Client: What surface of the target, a zinc ribbon domain-containing protein, does this minibinder cover?

The target sequence is MIHIKETEIIPLLKEAQTEYSQKITEGDPKDVEMAERIEEALTQAMDIVYDYQSMADEHKRMVEKYETEAPVIKRGMDFYCCPACGKRTSRNHTHCHWCGKKLGW

The starting binder is NEIDLKSISPKEFLRLIVEGLIDALESKPFKGLTIDRAISVAAALVVAHYKVTEKRLPTPEEIEEIFREVEESFEEYLEEVERRRQ

A model of the two together, with the target as the first chain:
């Protein structure tokens, strides 16, 4: 999948769909069939973009949790907590055994 | 790393879209993605890009040409897939 800015593509697809919807309602009969075809195509495109965004967000969340380290939170002498889930961690773990967050010691 | 819609040519954009949708068709993370649906998605993206670069929507004749070009691009891919099965 190509990388397009998410904030640019959805608004553009919605704007185009709105204009074609107006052509279906108010337009020349010869143009209506193609306007309906492209309006449906725009709906399908937005559905795919939303699915892609959902998958990319989940992947980013998993990468950030498992691969990107964050410093543990010190709450006392020899008492450290995971910065992501807040539960107590162990110094001999590179990742929180509760949620999988990579720990920075 | 992101594509700037204002600077990419229509031919290059279509090529990248088709390649991305073919990867999606083969990789199976998009259940329910069919070739017909991929053609529709590609055409819609080309129309959106056209509006960005030309600052107007394509005419009905231009939309017909867009669908034809998209279908031809996927046809080349489909022929390659068929050859791999033989």
């Amino acid at each position: 999948m190509i990388h397009i800015k998410e904030t640019e593509i959805i608004p553009l697809l919605k704007e185009a769909q709105t204009e074609y919807s107006q052509k279906i309602t108010e337009g020349d009969p010869k143009d209506v069939e193609m306007a309906e075809r492209i309006e449906e195509a725009l709906t399908q495109a937005m559905d795919i973009v939303y699915d892609y965004q959902s998958m990319a967000d989940e992947h980013k969340r998993m990468v950030e949790k498992y691969e990107t380290e964050a410093p543990v939170i010190k709450r006392g002498m020899d008492f450290y907590c995971c910065p992501a889930c807040g539960k107590r961690t162990s110094r001999n773990h590179t990742h929180c055994h509760w949620c999988g967050k990579k720990l920075g010691w | 790393n992101e594509i700037d819609l204002k600077s990419i040519s229509p031919k290059e954009f279509l090529r990248l879209i088709v390649e991305g949708l073919i990867d999606a068709l083969e990789s199976k993370p998009f259940k329910g993605l069919t070739i017909d649906r991929a053609i529709s998605v590609a055409a819609a993206l080309v129309v959106a890009h056209y509006k960005v670069t030309e600052k107007r929507l394509p005419t009905p004749e231009e939309i017909e040409e867009i669908f034809r070009e998209v279908e031809e691009s996927f046809e080349e891919y489909l022929e390659e897939v068929e050859r791999r099965r033989q």

Consultant: The site spans the target's N-terminal tail and the helices that follow it. Every structure and binding effect here is computed, not measured. We compare each mutant with the template, meaning the best design so far.

Client: Take F30I/S40N, in a binder loop and helix 2. The starting design has no reliable pose, so neither old residue has known contacts. Favourable or unfavourable?

Consultant: Favourable, by prediction, and it becomes the template. A pose emerges, with I30 against target I48, and N40 touching target A41 and hydrogen bonding to Q44. A greasy contact and a polar one may anchor it together.

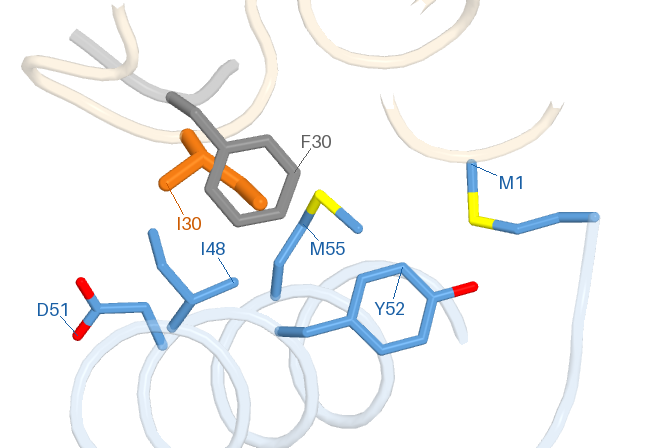
F30I near target I48, Y52 and M55, with the old side chain gray, the new one orange and target residues blue. Dashes in these pictures mark polar contacts in a single prediction; the text follows the consensus of the predictions, so the two can differ.

Client: N40M/K51N replaces that asparagine and a helix 2 lysine that forms salt bridges with target E15 and E19. Is binding increased, decreased or unchanged?

Consultant: Predicted binding is greatly decreased, with no dependable pose left. Methionine lacks the amide and asparagine lacks the charge, so either loss could be responsible.

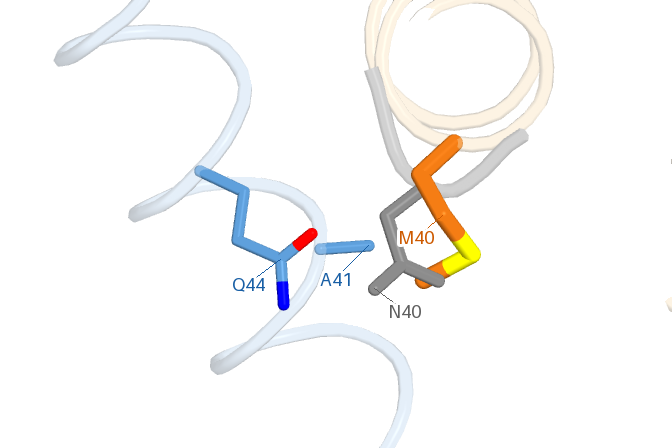
N40M beside target A41 and Q44.

Client: In I17V/P60M, the helix 1 isoleucine touches target I2, and the helix 3 proline touches target D31 and M34. How does binding shift?

Consultant: Sharply upward in the model, giving a new template. V17 still meets target I2, while M60 adds target Y20, K23 and A35 to proline's contacts. The long, flexible side chain probably fills space between the target's helices, though V17 may contribute.

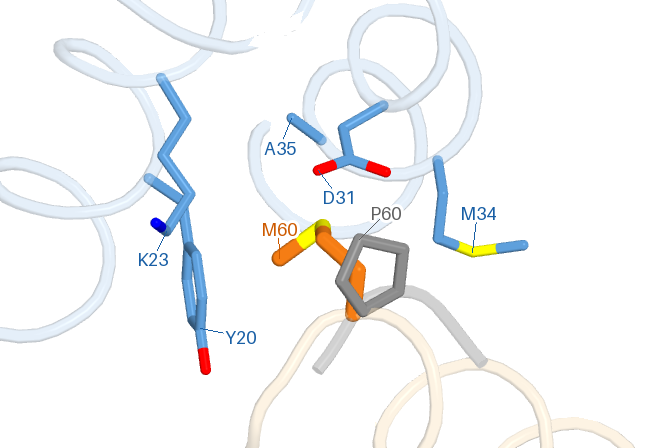
P60M among target Y20, K23, D31, M34 and A35.

Client: For A24W/A44T, A24 in helix 1 grazes target Y52, and A44 in helix 2 sits against target A41 and L42. Tighter or looser?

Consultant: Much looser, as computed, and the pose becomes uncertain. Threonine's branch may crowd a close helix contact, or the tryptophan may not fit.

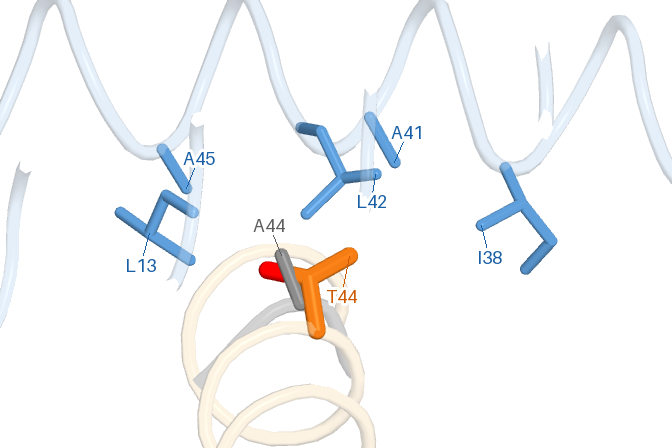
A44T facing target L13, A41 and L42.

Client: Any penalty from F13Q/N40V? F13 in helix 1 rests on target I4, and N40 hydrogen bonds to target Q44.

Consultant: Yes, a heavy predicted penalty, again without a trustworthy pose. Glutamine makes a hydrophobic contact polar and valine cannot make that hydrogen bond, so both are suspects.

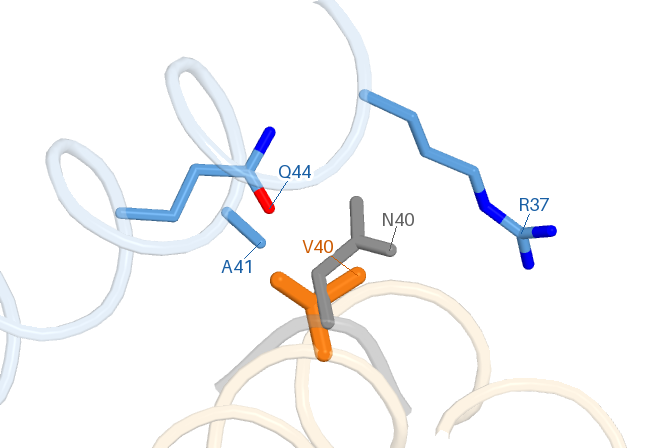
N40V near target R37, A41 and Q44, with the mutant laid onto the earlier design's pose.

Client: N1Q/P58L changes two loop residues. N1 brushes target H3, and P58 makes a backbone hydrogen bond to target Y20. Is that favourable?

Consultant: It is computed to be strongly unfavourable. Both contacts persist, and the small shifts elsewhere don't explain the drop. Proline's rigidity may help shape the loop.

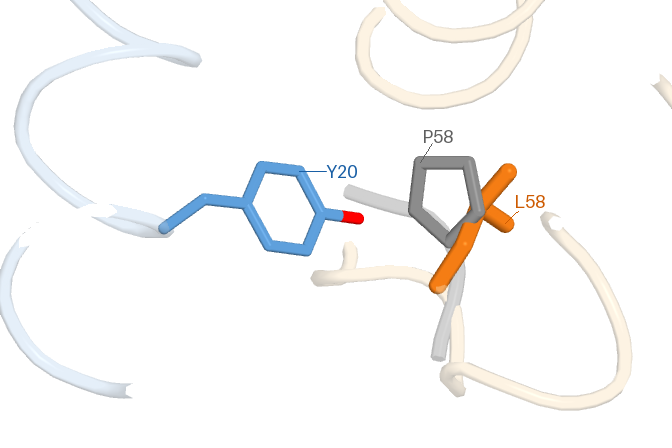
P58L beside target Y20.

Client: How would you classify E64R/E72R, in helix 3? E64 lies against target M34, and E72 has no lasting target contact.

Consultant: Predicted binding is increased, so this is now the template. R64 keeps target M34 and adds a salt bridge to D31 and a hydrogen bond to the K30 backbone. Binder N40 also gains a hydrogen bond to target R37. A positive charge plausibly suits the acidic D31, but R72, although still out of contact, could matter through overall charge.

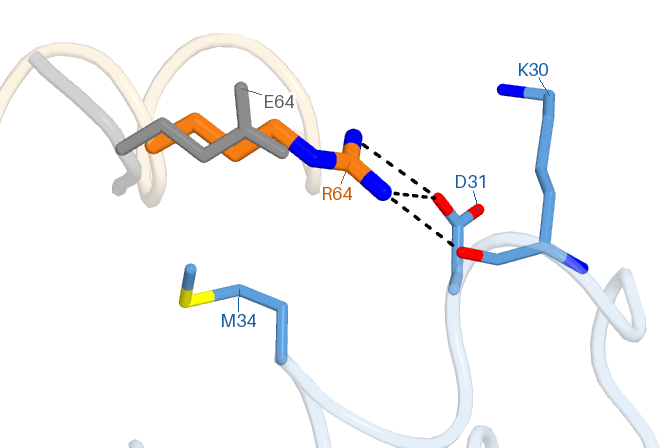
E64R with target K30, D31 and M34.

Client: Does binding shift with E54H/I63L? E54 in helix 2 makes no regular target contact, while I63 in helix 3 nestles against target Y20, M34 and I38.

Consultant: It doesn't shift appreciably in the prediction, so the template stays. H54 remains unengaged and L63 meets the same residues. That hydrophobic patch seems to accept either shape.

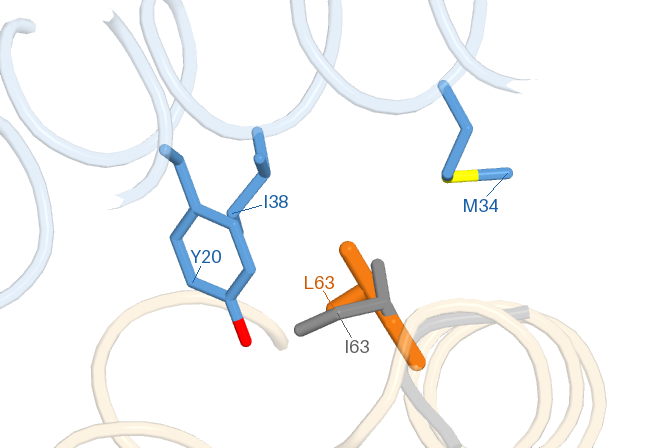
I63L against target Y20, M34 and I38.

Client: Consider V47T/L57F. V47 in helix 2 skims target A16, Y20 and I38, and loop residue L57 lies on target A16 and E19. More tightly bound, or more loosely?

Consultant: Neither; it is expected to bind about as well. T47 meets target Y20, and F57 adds target E15 and Y20, while binder V52 loses target L12. The gains may be too superficial to count.

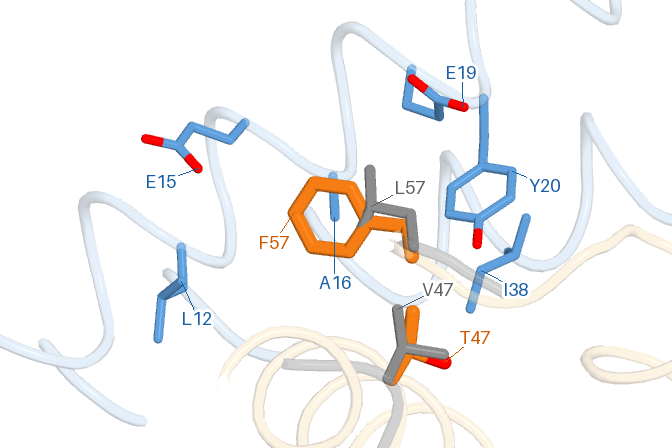
L57F and V47T near target L12, E15, A16, E19 and Y20.

Client: Is there a penalty for A48M/L57M? A48 in helix 2 touches target L12 and L13, and L57 again starts on target A16 and E19.

Consultant: Yes, the model gives a penalty. M48 also reaches target I9 and M57 adds target Y20, but binder L45 and K51 lose their packing on target I9 and L12, respectively. The bulk at 48 may displace its neighbours, though M57 isn't cleared.

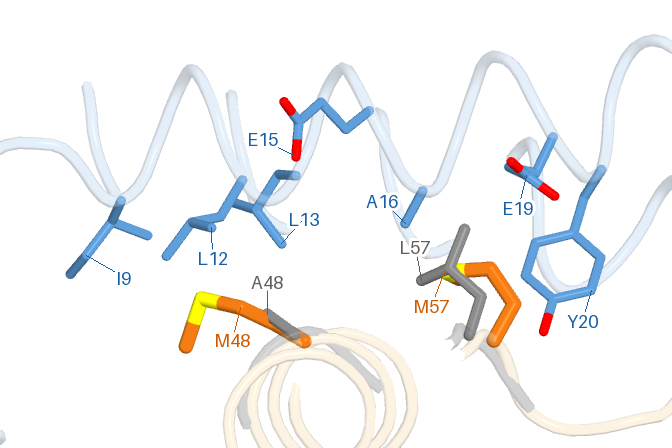
L57M and A48M along target I9, L12, L13, A16, E19 and Y20.

Client: Is L57F/I63L favourable or unfavourable? L57 covers target A16 and E19, and I63 covers target Y20, M34 and I38.

Consultant: Neither; the prediction looks neutral. F57 again extends to target E15 and Y20, and L63 keeps isoleucine's partners. Both sites appear to tolerate a different hydrophobic residue.

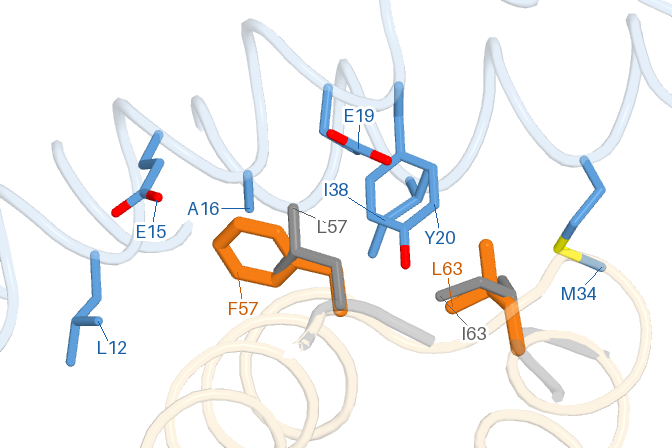
L57F and I63L near target E15, A16, E19, Y20, M34 and I38.

Client: Classify P29A/L57F, which pairs that same leucine swap with the loss of a loop proline just reaching target M55.

Consultant: Computed binding is essentially unchanged. A29 is equally marginal, and F57 makes its wider contacts without apparent benefit. This proline seems dispensable.

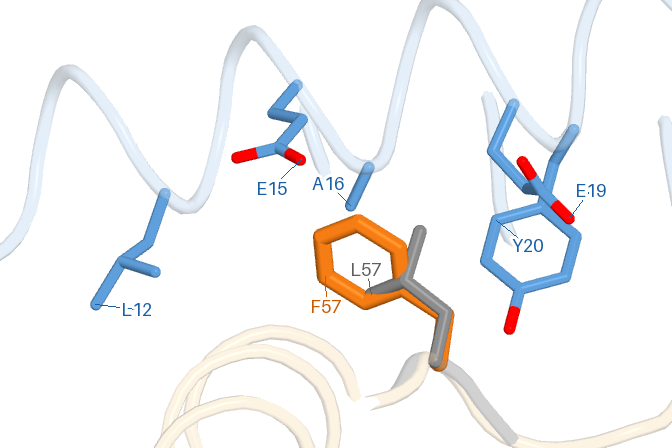
L57F over target E15, A16, E19 and Y20.

Client: Which way does binding move with L33I/A44V? Loop residue L33 hardly reaches target I48, and A44 is against target A41 and L42.

Consultant: Steeply downward, by prediction. I33 loses contact, while V44 adds target L13 and A45. Yet binder I3 loses its backbone hydrogen bond with target H3, F13 slips from target I4 to I2, and I30 leaves target I48. Valine may wedge the helices apart, which would fit the threonine mutant too, although neither swap comes alone.

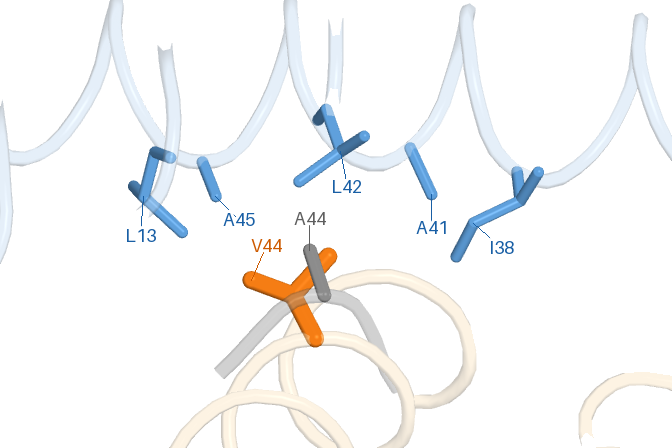
A44V among target L13, I38, A41, L42 and A45.

Client: In N40A/K51Y, N40 hydrogen bonds to target R37 and Q44, while K51 touches target L12 and pairs with E15. Tighter or looser than the template?

Consultant: Looser, in the model. A40 keeps only target A41. Y51 retains target L12 and hydrogen bonds to E15, but carries no charge. Weaker polar anchoring at either position could account for it.

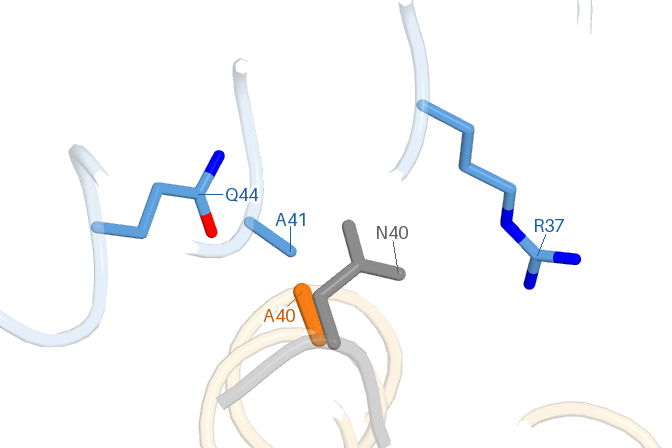
N40A beside target R37, A41 and Q44.

Client: Any cost to I30L/R64K? I30 touches target I48, and R64 engages target K30, D31 and M34.

Consultant: None predicted, and no bonus either. L30 spreads onto target Y52 and M55, while K64 keeps only target M34. The changes may cancel, or positive charge at 64 may suffice without arginine's specific bonds.

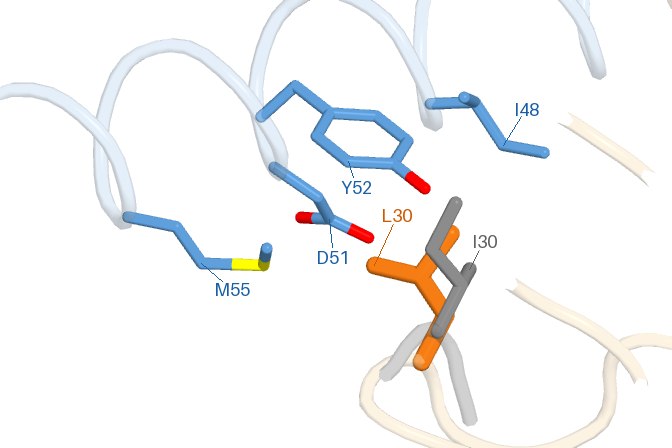
I30L near target I48, Y52 and M55.

Client: What about V47I/F67K? V47 lightly touches target A16, Y20 and I38, and F67 in helix 3 lies across target M34, R37 and I38. Favourable?

Consultant: Highly unfavourable, as modelled. I47 stays marginal, K67 holds no contact, and binder N40 loses both hydrogen bonds. Replacing an aromatic cover with a positive charge near target R37 is the likelier cause, though I47 could share the blame.

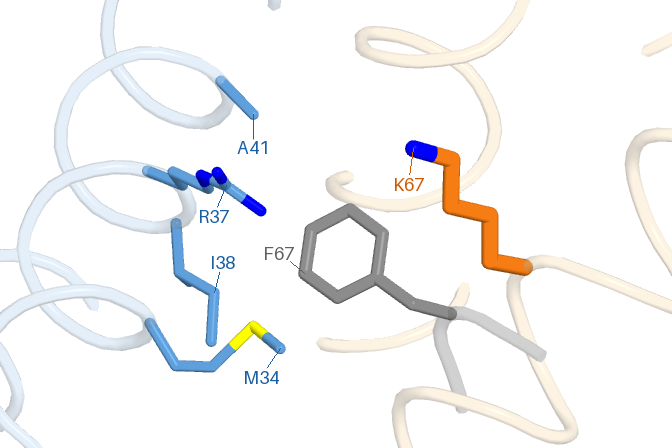
F67K by target M34, R37, I38 and A41.

Client: Classify E2D/L5M, in the binder's N-terminal loop. E2 touches target H3 and forms a salt bridge with K5, and L5 grazes target E8, I9 and L12.

Consultant: Predicted binding is about unchanged. The shorter D2 loses its contacts, while M5 settles on target I9. Either that compensates, or this peripheral salt bridge matters little.

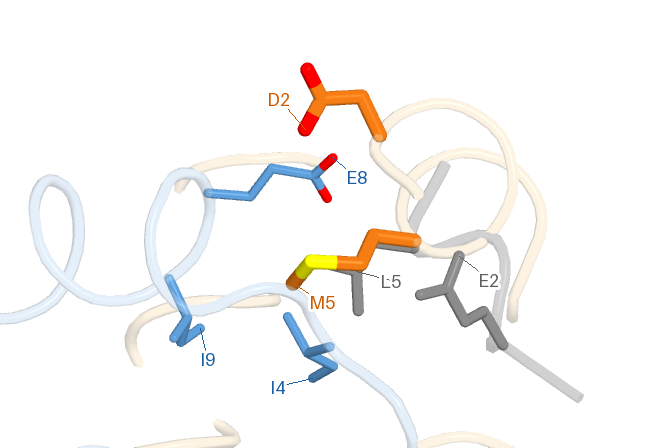
E2D and L5M near target I4, E8 and I9, with the old binder laid onto the new pose.

Client: Which design is best overall?

Consultant: The template carrying I17V/F30I/S40N/P60M/E64R/E72R. It has a confidently modelled interface and far better predicted binding than the start.

Its sequence is NEIDLKSISPKEFLRLVVEGLIDALESKPIKGLTIDRAINVAAALVVAHYKVTEKRLPTMEEIREIFREVERSFEEYLEEVERRRQ

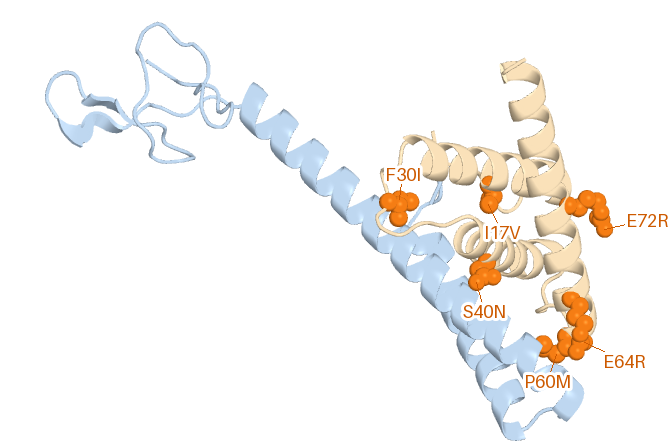
The final complex, with the target pale blue, the binder pale orange and side chains that differ from the start as orange spheres.

Client: So what does this target want from a binder?

Consultant: The predictions favour hydrophobic cover around target Y20, M34 and I38, from methionine at binder position 60, isoleucine or leucine at 63 and phenylalanine at 67. They favour small alanines at 44 and 48, where the helices meet closely. Binder F13 and isoleucine or leucine at 30 cover target I4 and I48, while 57 accepts leucine or phenylalanine.

For polar partners, they favour asparagine at 40 for target R37 and Q44, lysine at 51 for target E15, and a positive residue at 64 near target D31.

They argue against enlarging 44 or 48, stripping the amide from 40 or the charge from 51, making 13 or 67 polar, and replacing P58. Because the swaps come in pairs, each single-position preference is an inference, and extra contacts alone don't ensure better predicted binding.